The target is a stress-response A/B barrel domain-containing protein from Actinomycetota.

Target sequence: MNTPGSIVHVVMTQWRADAPSEAFAEIKAIIGRFQAEIPGIVSVVEGASVSTEGLESGFEWALVVTFESKAARDGYLDHPTHLPVAALIGKWAERVVVFDLSA

Starting binder, a nanobody numbered sequentially along its chain: AVQLQASGGGFVQPGGSLRLSCAASGFTSSVSFMNWFRQAPGKEREFVSEILVVGDITYYADSVKGRFTISRDNSKNTVYLQMNSLRAEDTATYYCAKEDSNIKIREGRTYWGQGTQVTVSS

In silico complex, binder last:
Amino acid sequence: MNTPGSIVHVVMTQWRADAPSEAFAEIKAIIGRFQAEIPGIVSVVEGASVSTEGLESGFEWALVVTFESKAARDGYLDHPTHLPVAALIGKWAERVVVFDLSA
Amino acid sequence: AVQLQASGGGFVQPGGSLRLSCAASGFTSSVSFMNWFRQAPGKEREFVSEILVVGDITYYADSVKGRFTISRDNSKNTVYLQMNSLRAEDTATYYCAKEDSNIKIREGRTYWGQGTQVTVSS
Repeated sequence: MNTPGSIVHVVMTQWRADAPSEAFAEIKAIIGRFQAEIPGIVSVVEGASVSTEGLESGFEWALVVTFESKAARDGYLDHPTHLPVAALIGKWAERVVVFDLSA
Repeated sequence: AVQLQASGGGFVQPGGSLRLSCAASGFTSSVSFMNWFRQAPGKEREFVSEILVVGDITYYADSVKGRFTISRDNSKNTVYLQMNSLRAEDTATYYCAKEDSNIKIREGRTYWGQGTQVTVSS
């Protein structure tokens, strides 16, 4: 569902070869709490690429969060439920891209 | 400025316990990893345990799982390492460290404290 002022926040990562499975499990578990704990989230999707085109350029994983507004997106960036995920991605990703768009 | 001060080392018999403390001052962020490393003479420094301060998420080297517990006390800005069932191979200088890392800081700064000696002998 698109509303005026919605923001789609896209994160893609390529993980370090030494990233432990415990970090992935923790990231997934915390993201599962995003919509319940962070105001203004319309939807959350995360997962590994299932593309058959081979055009991922080495990126392996994506997180897509749809916010009802720019204000909700801004609040998310500093929200305590989000901060551990940002820290874990910063530690364990070899590459990260972040791309926000209006929907 | 971030300053780390480790303490609580000492001499202990095998099977004994010690609790190390790492007091932080100049603490500026809740998005930090606090670490314990150890180094025995003639060996490389090795990872022991880590806590991600926001969320209190903990990690352990396989060699210490089930015996060591990392924890923290926000009211005292202190990280602890409770070491139980100590063995001779746990003898080392133990160091605490703080690592700042997140999406915005791909390669964060690591701050090291002074070491504290742990000696496990009969």

The site centers on a largely nonpolar helical stretch of the target, from L83 to W92, which includes the positively charged K91. Nearby lie P20 in a loop, the acidic E22 and E26 on another helix, and V96 and V98 on a strand.

All structures and binding effects here are predicted by computation, not measured. Each variant makes swaps in the best binder so far, called the template, and is compared with it.

What happens with I57K and I103E, which put charges where I57 meets the target's E26 and P84, and I103 meets its A86 and I89?

Result: Predicted affinity falls sharply, and no reliable pose emerges. Charge may be costly on these mostly nonpolar surfaces, though either swap could be responsible.

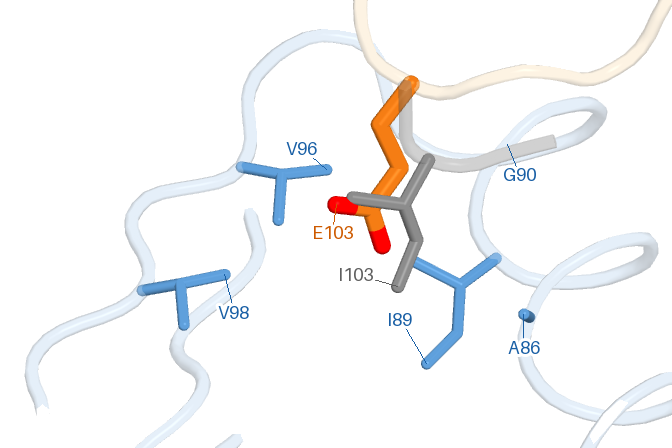
I103E is shown near target A86, I89 and V96, with the old side chain gray, the new one orange and target residues blue. Here and below, any dashes link polar atoms that lie close in one sampled model; only those that persist from model to model count as bonds in the text.

How does the binder fare with I57L, which reshapes the side chain against target E26 and P84, and E99T, which removes a salt bridge to target K91?

Result: Predicted affinity falls. The binder's placement is uncertain, so contacts cannot explain why.

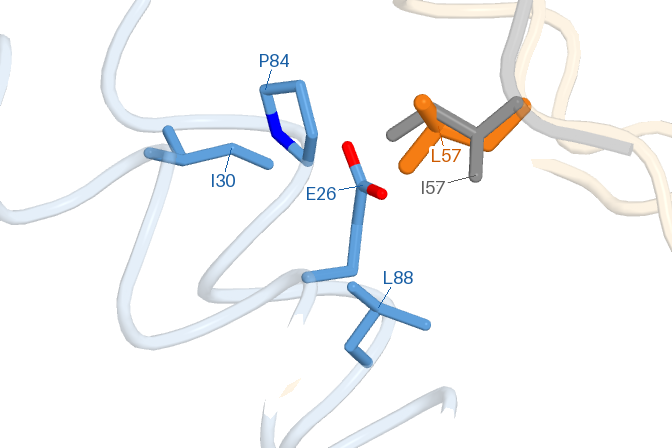
I57L is shown beside target E26, P84 and L88.

What about L52F and Y59F, where L52 rests on the target's P84, A87 and L88, and Y59 on its E22?

Result: Predicted affinity is about level, and the template stays. F52 trades target L88 for L83, F59 adds E26 and L88, and binder V54 loses L83. These shifts may cancel out.

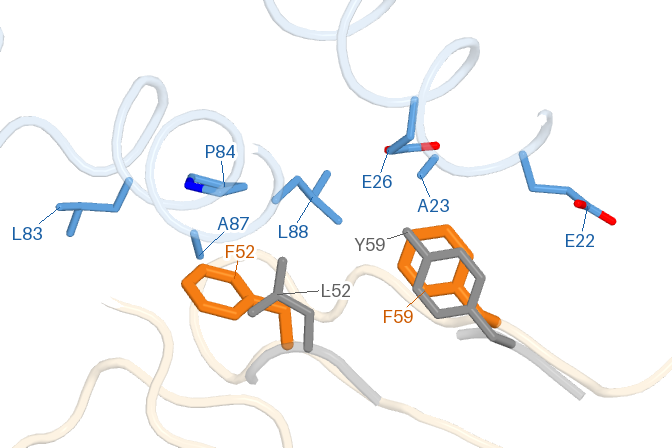
Y59F and L52F appear with target E22, E26, P84 and L88.

S101 lies against target K91, and R106 hydrogen-bonds to the backbone of target E94. What do S101V and R106F do?

Result: Predicted affinity rises, and both swaps enter the template. V101 touches target G90, while F106 covers A86, I89, G90 and V96; binder I103 loses I89. The ring probably suits this nonpolar patch, although the swaps are not tested separately.

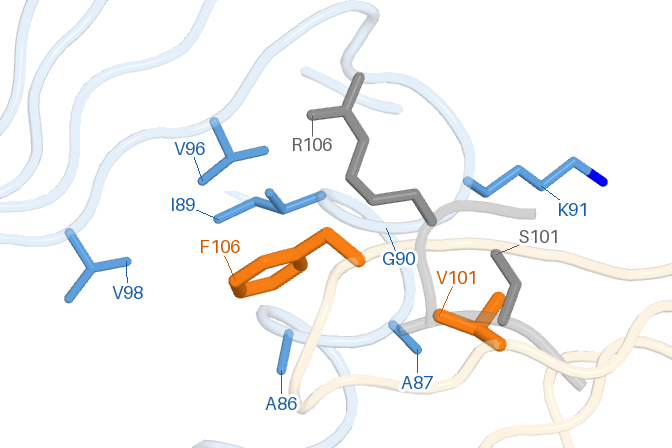
R106F and S101V are drawn with target A86, I89, G90 and V96.

What follows from E99L, replacing the salt-bridge partner of target K91, and F106G, removing the ring over target A86, I89, G90 and V96?

Result: There is a large fall in predicted affinity. L99 still touches K91 without pairing charges, and G106 makes no lasting contact. Uncovering the nonpolar patch likely contributes.

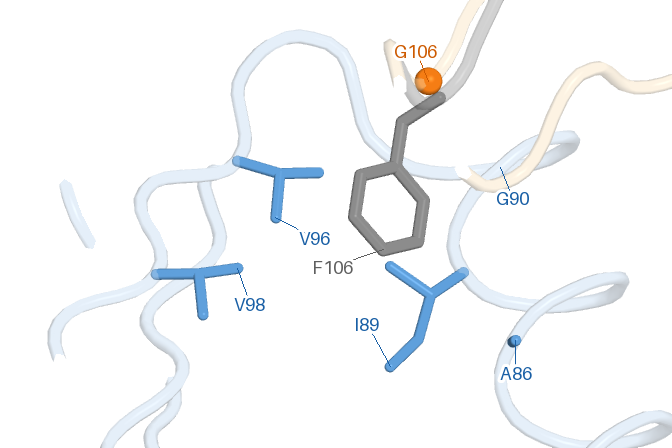
F106G is shown by target A86, I89, G90 and V96.

How about V54I, enlarging the side chain on target L83 and P84, with F106I, replacing the ring on target A86, I89, G90 and V96?

Result: Predicted affinity falls. I54 keeps the same partners, but I106 retains only V96. Binder V101 gains target K91, and I103 gains I89 and a backbone hydrogen bond with A86, apparently too little to compensate.

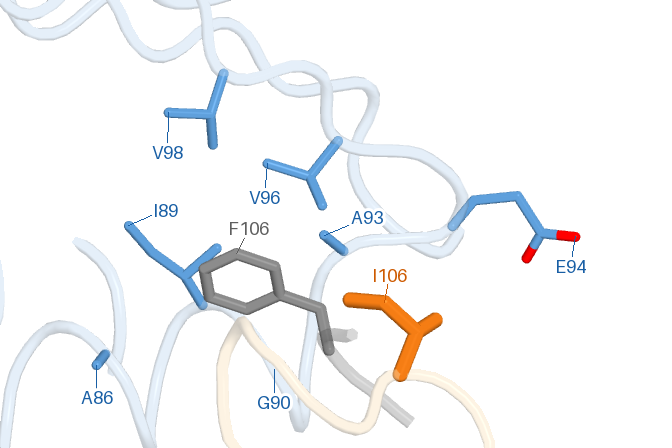
F106I appears near target A86, I89 and V96.

F33 sits against the target's A87, L88 and K91, and Y59 against its E22. Where do F33M and Y59N lead?

Result: Predicted affinity falls steeply, with no dependable pose. Losing both aromatic rings may remove packing that positions the binder.

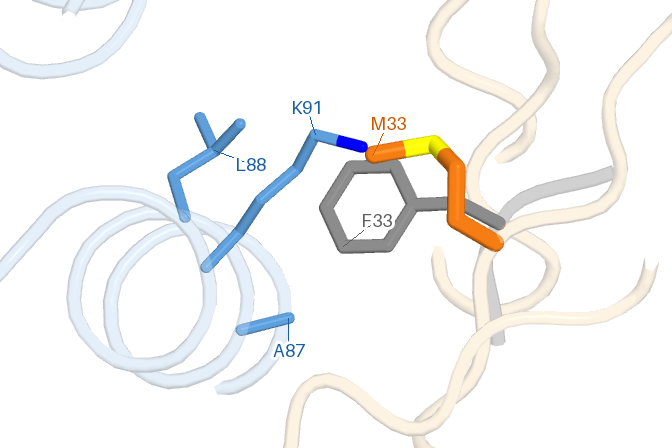
F33M is drawn beside target A87, L88 and K91.

What if F33E brings an acid to target A87, L88 and K91, while L52I moves a branch point beside target P84 and A87?

Result: This variant falls far below the template in predicted affinity and cannot be placed with confidence. An acid could pair with K91 in principle, but probably suits the nonpolar neighbors poorly.

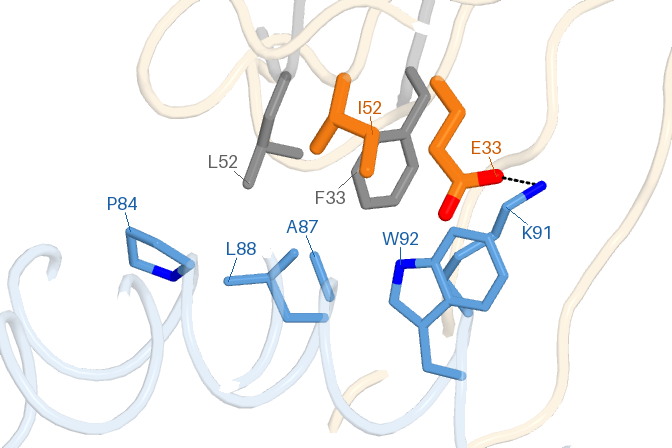
F33E and L52I are shown with target P84, A87, L88 and K91.

And what if F33M, at target A87, L88 and K91, accompanies V101T, which adds a hydroxyl by target G90?

Result: Predicted affinity falls heavily, and the pose is unresolved. Methionine may be a poor substitute for the flat, rigid ring, though no variant changes F33 alone.

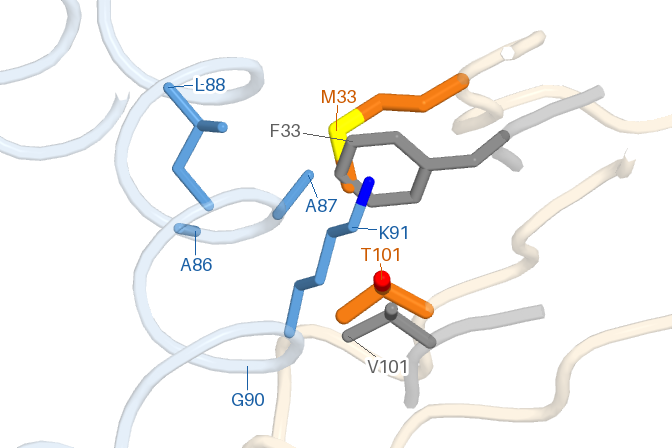
F33M and V101T appear with target A87, L88, G90 and K91.

L52 touches target P84 and A87, and V54 touches target L83 and P84. What comes of L52N with V54M?

Result: A fall in predicted affinity follows. N52 hydrogen-bonds to target E26, as does binder Y59. M54 keeps only P84, which binder V53 also reaches. The new polar bonds seem not to repay the lost nonpolar packing.

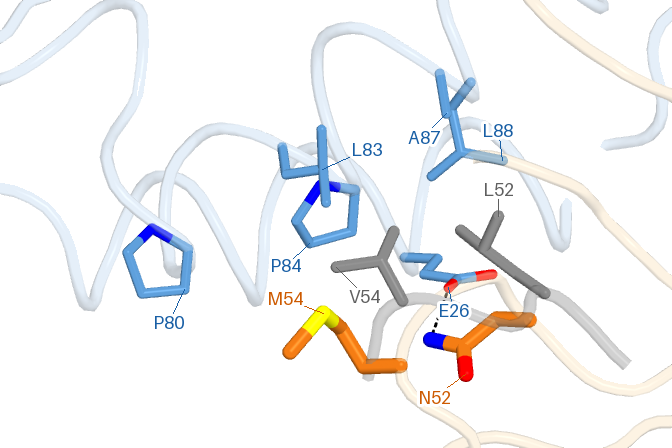
V54M and L52N are drawn near target E26, L83, P84 and A87.

What do Y59L and I103F achieve, taking a ring away from target E22 and placing one at target A86?

Result: Predicted affinity falls sharply. L59 touches target E22, A23 and W92, F103 touches L83 and A86, and hydrogen bonds form elsewhere to K91, W92 and E22. Binder V54 loses L83 and F106 loses A86, so F103 may crowd its neighbors, but the contacts do not clearly explain so large a fall.

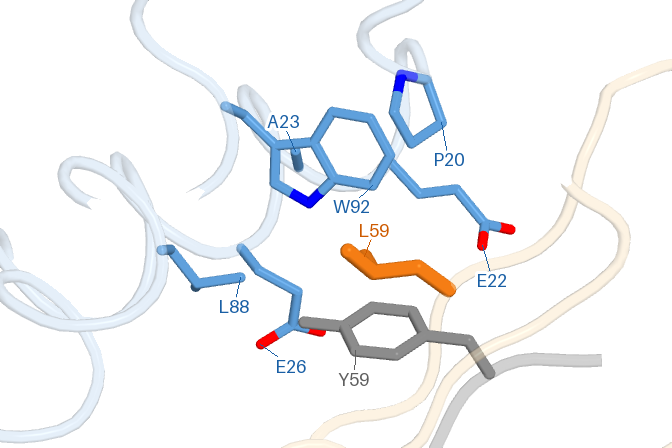
Y59L is shown with target E22, A23 and W92.

How does V54I, on target L83 and P84, combine with F106P, at the contact with target A86, I89, G90 and V96?

Result: Predicted affinity falls. I54 preserves its contacts, whereas P106 has no stable partner, again suggesting that the aromatic ring matters.

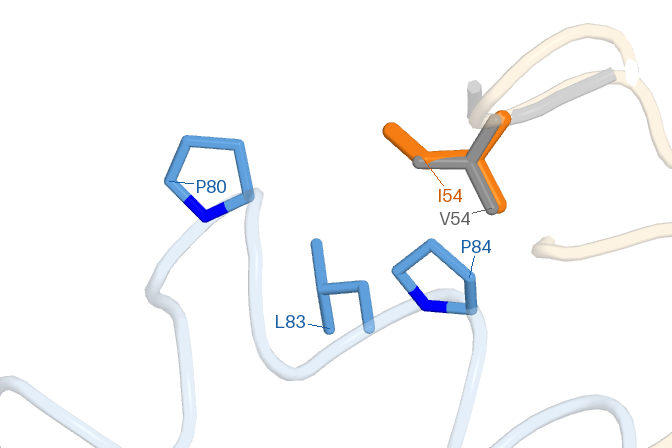
V54I appears beside target P80, L83 and P84.

E99 forms a salt bridge with target K91, while G108 has no steady partner. What happens with E99M and G108L?

Result: Predicted affinity rises, making this variant the template. M99 and L108 both lie against K91. Lysine has a long hydrocarbon stem, and covering it may outweigh the lost bridge, especially as binder E50 still pairs with the charged tip.

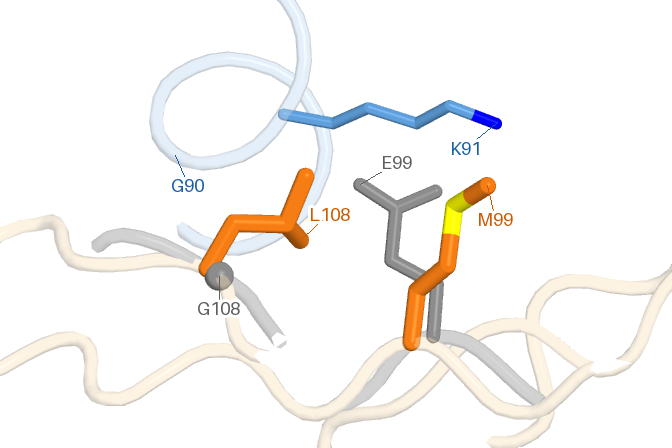
E99M and G108L are drawn with target G90 and K91.

In this template, N35 only grazes target K91, and Y59 just brushes target E26 and L88. What do N35S and Y59R bring?

Result: They bring a rise in predicted affinity and are carried forward. S35 remains marginal, while R59 reaches target P20 and W92. That packing may outweigh the like charges now close together: binder R59 with target K91, and binder D62 with target E22.

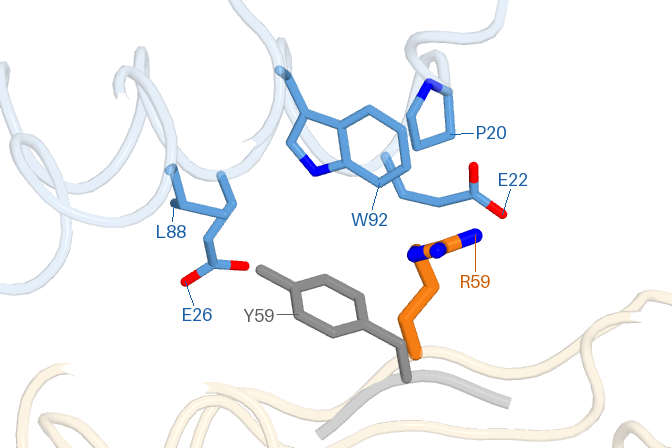
Y59R is shown among target P20, E22, E26 and W92.

What about V54E, placing an acid on target L83 and P84, and F106W, enlarging the ring on target I89, G90 and V96?

Result: Predicted affinity falls a long way. W106 adds target A86 and V98, but E54 loses L83 and scarcely reaches P84. Charge on a nonpolar surface is a plausible cause, though tryptophan's bulk may also cost something.

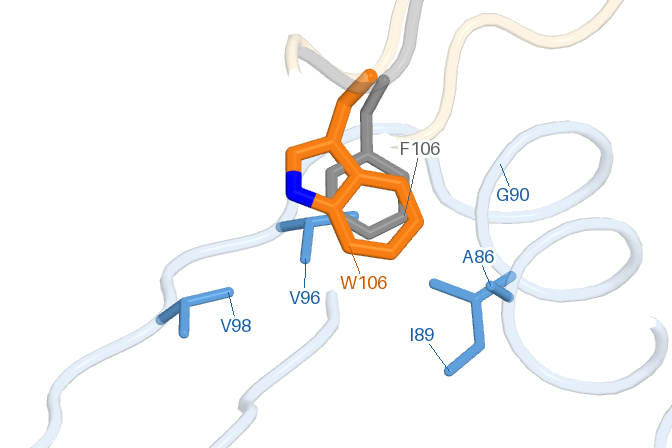
F106W appears with target A86, I89, V96 and V98.

R59 rests on target P20 and W92, and I103 on target A86. How do R59Y and I103T fare?

Result: Predicted affinity falls. Y59 only skims target E26 and L88, while T103 keeps A86. Binder V101 gains A87, and D62 no longer sits close to target E22. Losing arginine's packing likely matters, as may the greater polarity at 103.

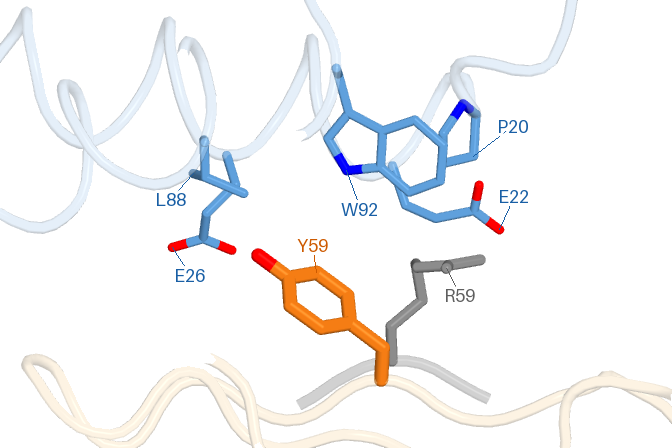
R59Y is drawn near target P20, E26, L88 and W92.

The best design carries N35S, Y59R, E99M, S101V, R106F and G108L. Its interface is confidently modelled, and its predicted affinity is far above that of the start.

Final sequence: AVQLQASGGGFVQPGGSLRLSCAASGFTSSVSFMSWFRQAPGKEREFVSEILVVGDITRYADSVKGRFTISRDNSKNTVYLQMNSLRAEDTATYYCAKMDVNIKIFELRTYWGQGTQVTVSS

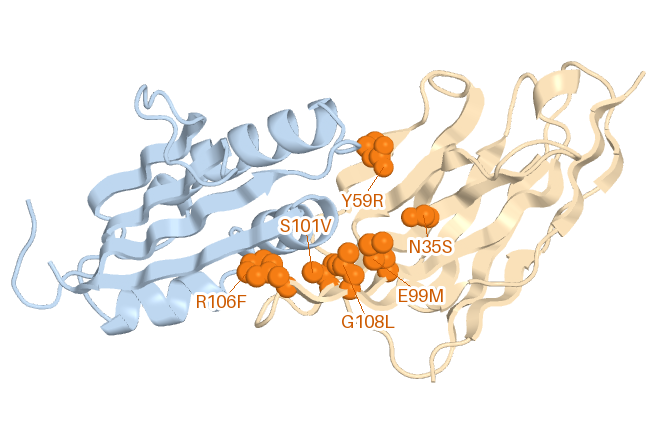
The final complex shows the target in pale blue and the binder in pale orange, with side chains that differ from the start as orange spheres.

For this target, the predictions favor nonpolar coverage of the main helix: binder F33 on A87, L88 and K91, L52 and V54 around P84, and I103 on A86, with I57 beside target E26. They favor phenylalanine at binder position 106, spanning target I89, G90 and V96. Around target K91, they favor E50 for the charge and M99 and L108 for packing. At the edge, binder R59 reaches P20 and W92, and K65 pairs with target E22.

The predictions disfavor variants that remove the rings at binder positions 33 or 106, put charges at 54, 57 or 103, or make 52 polar. Because the swaps come in pairs, each single-position preference is an inference, and extra contacts alone do not ensure higher predicted affinity.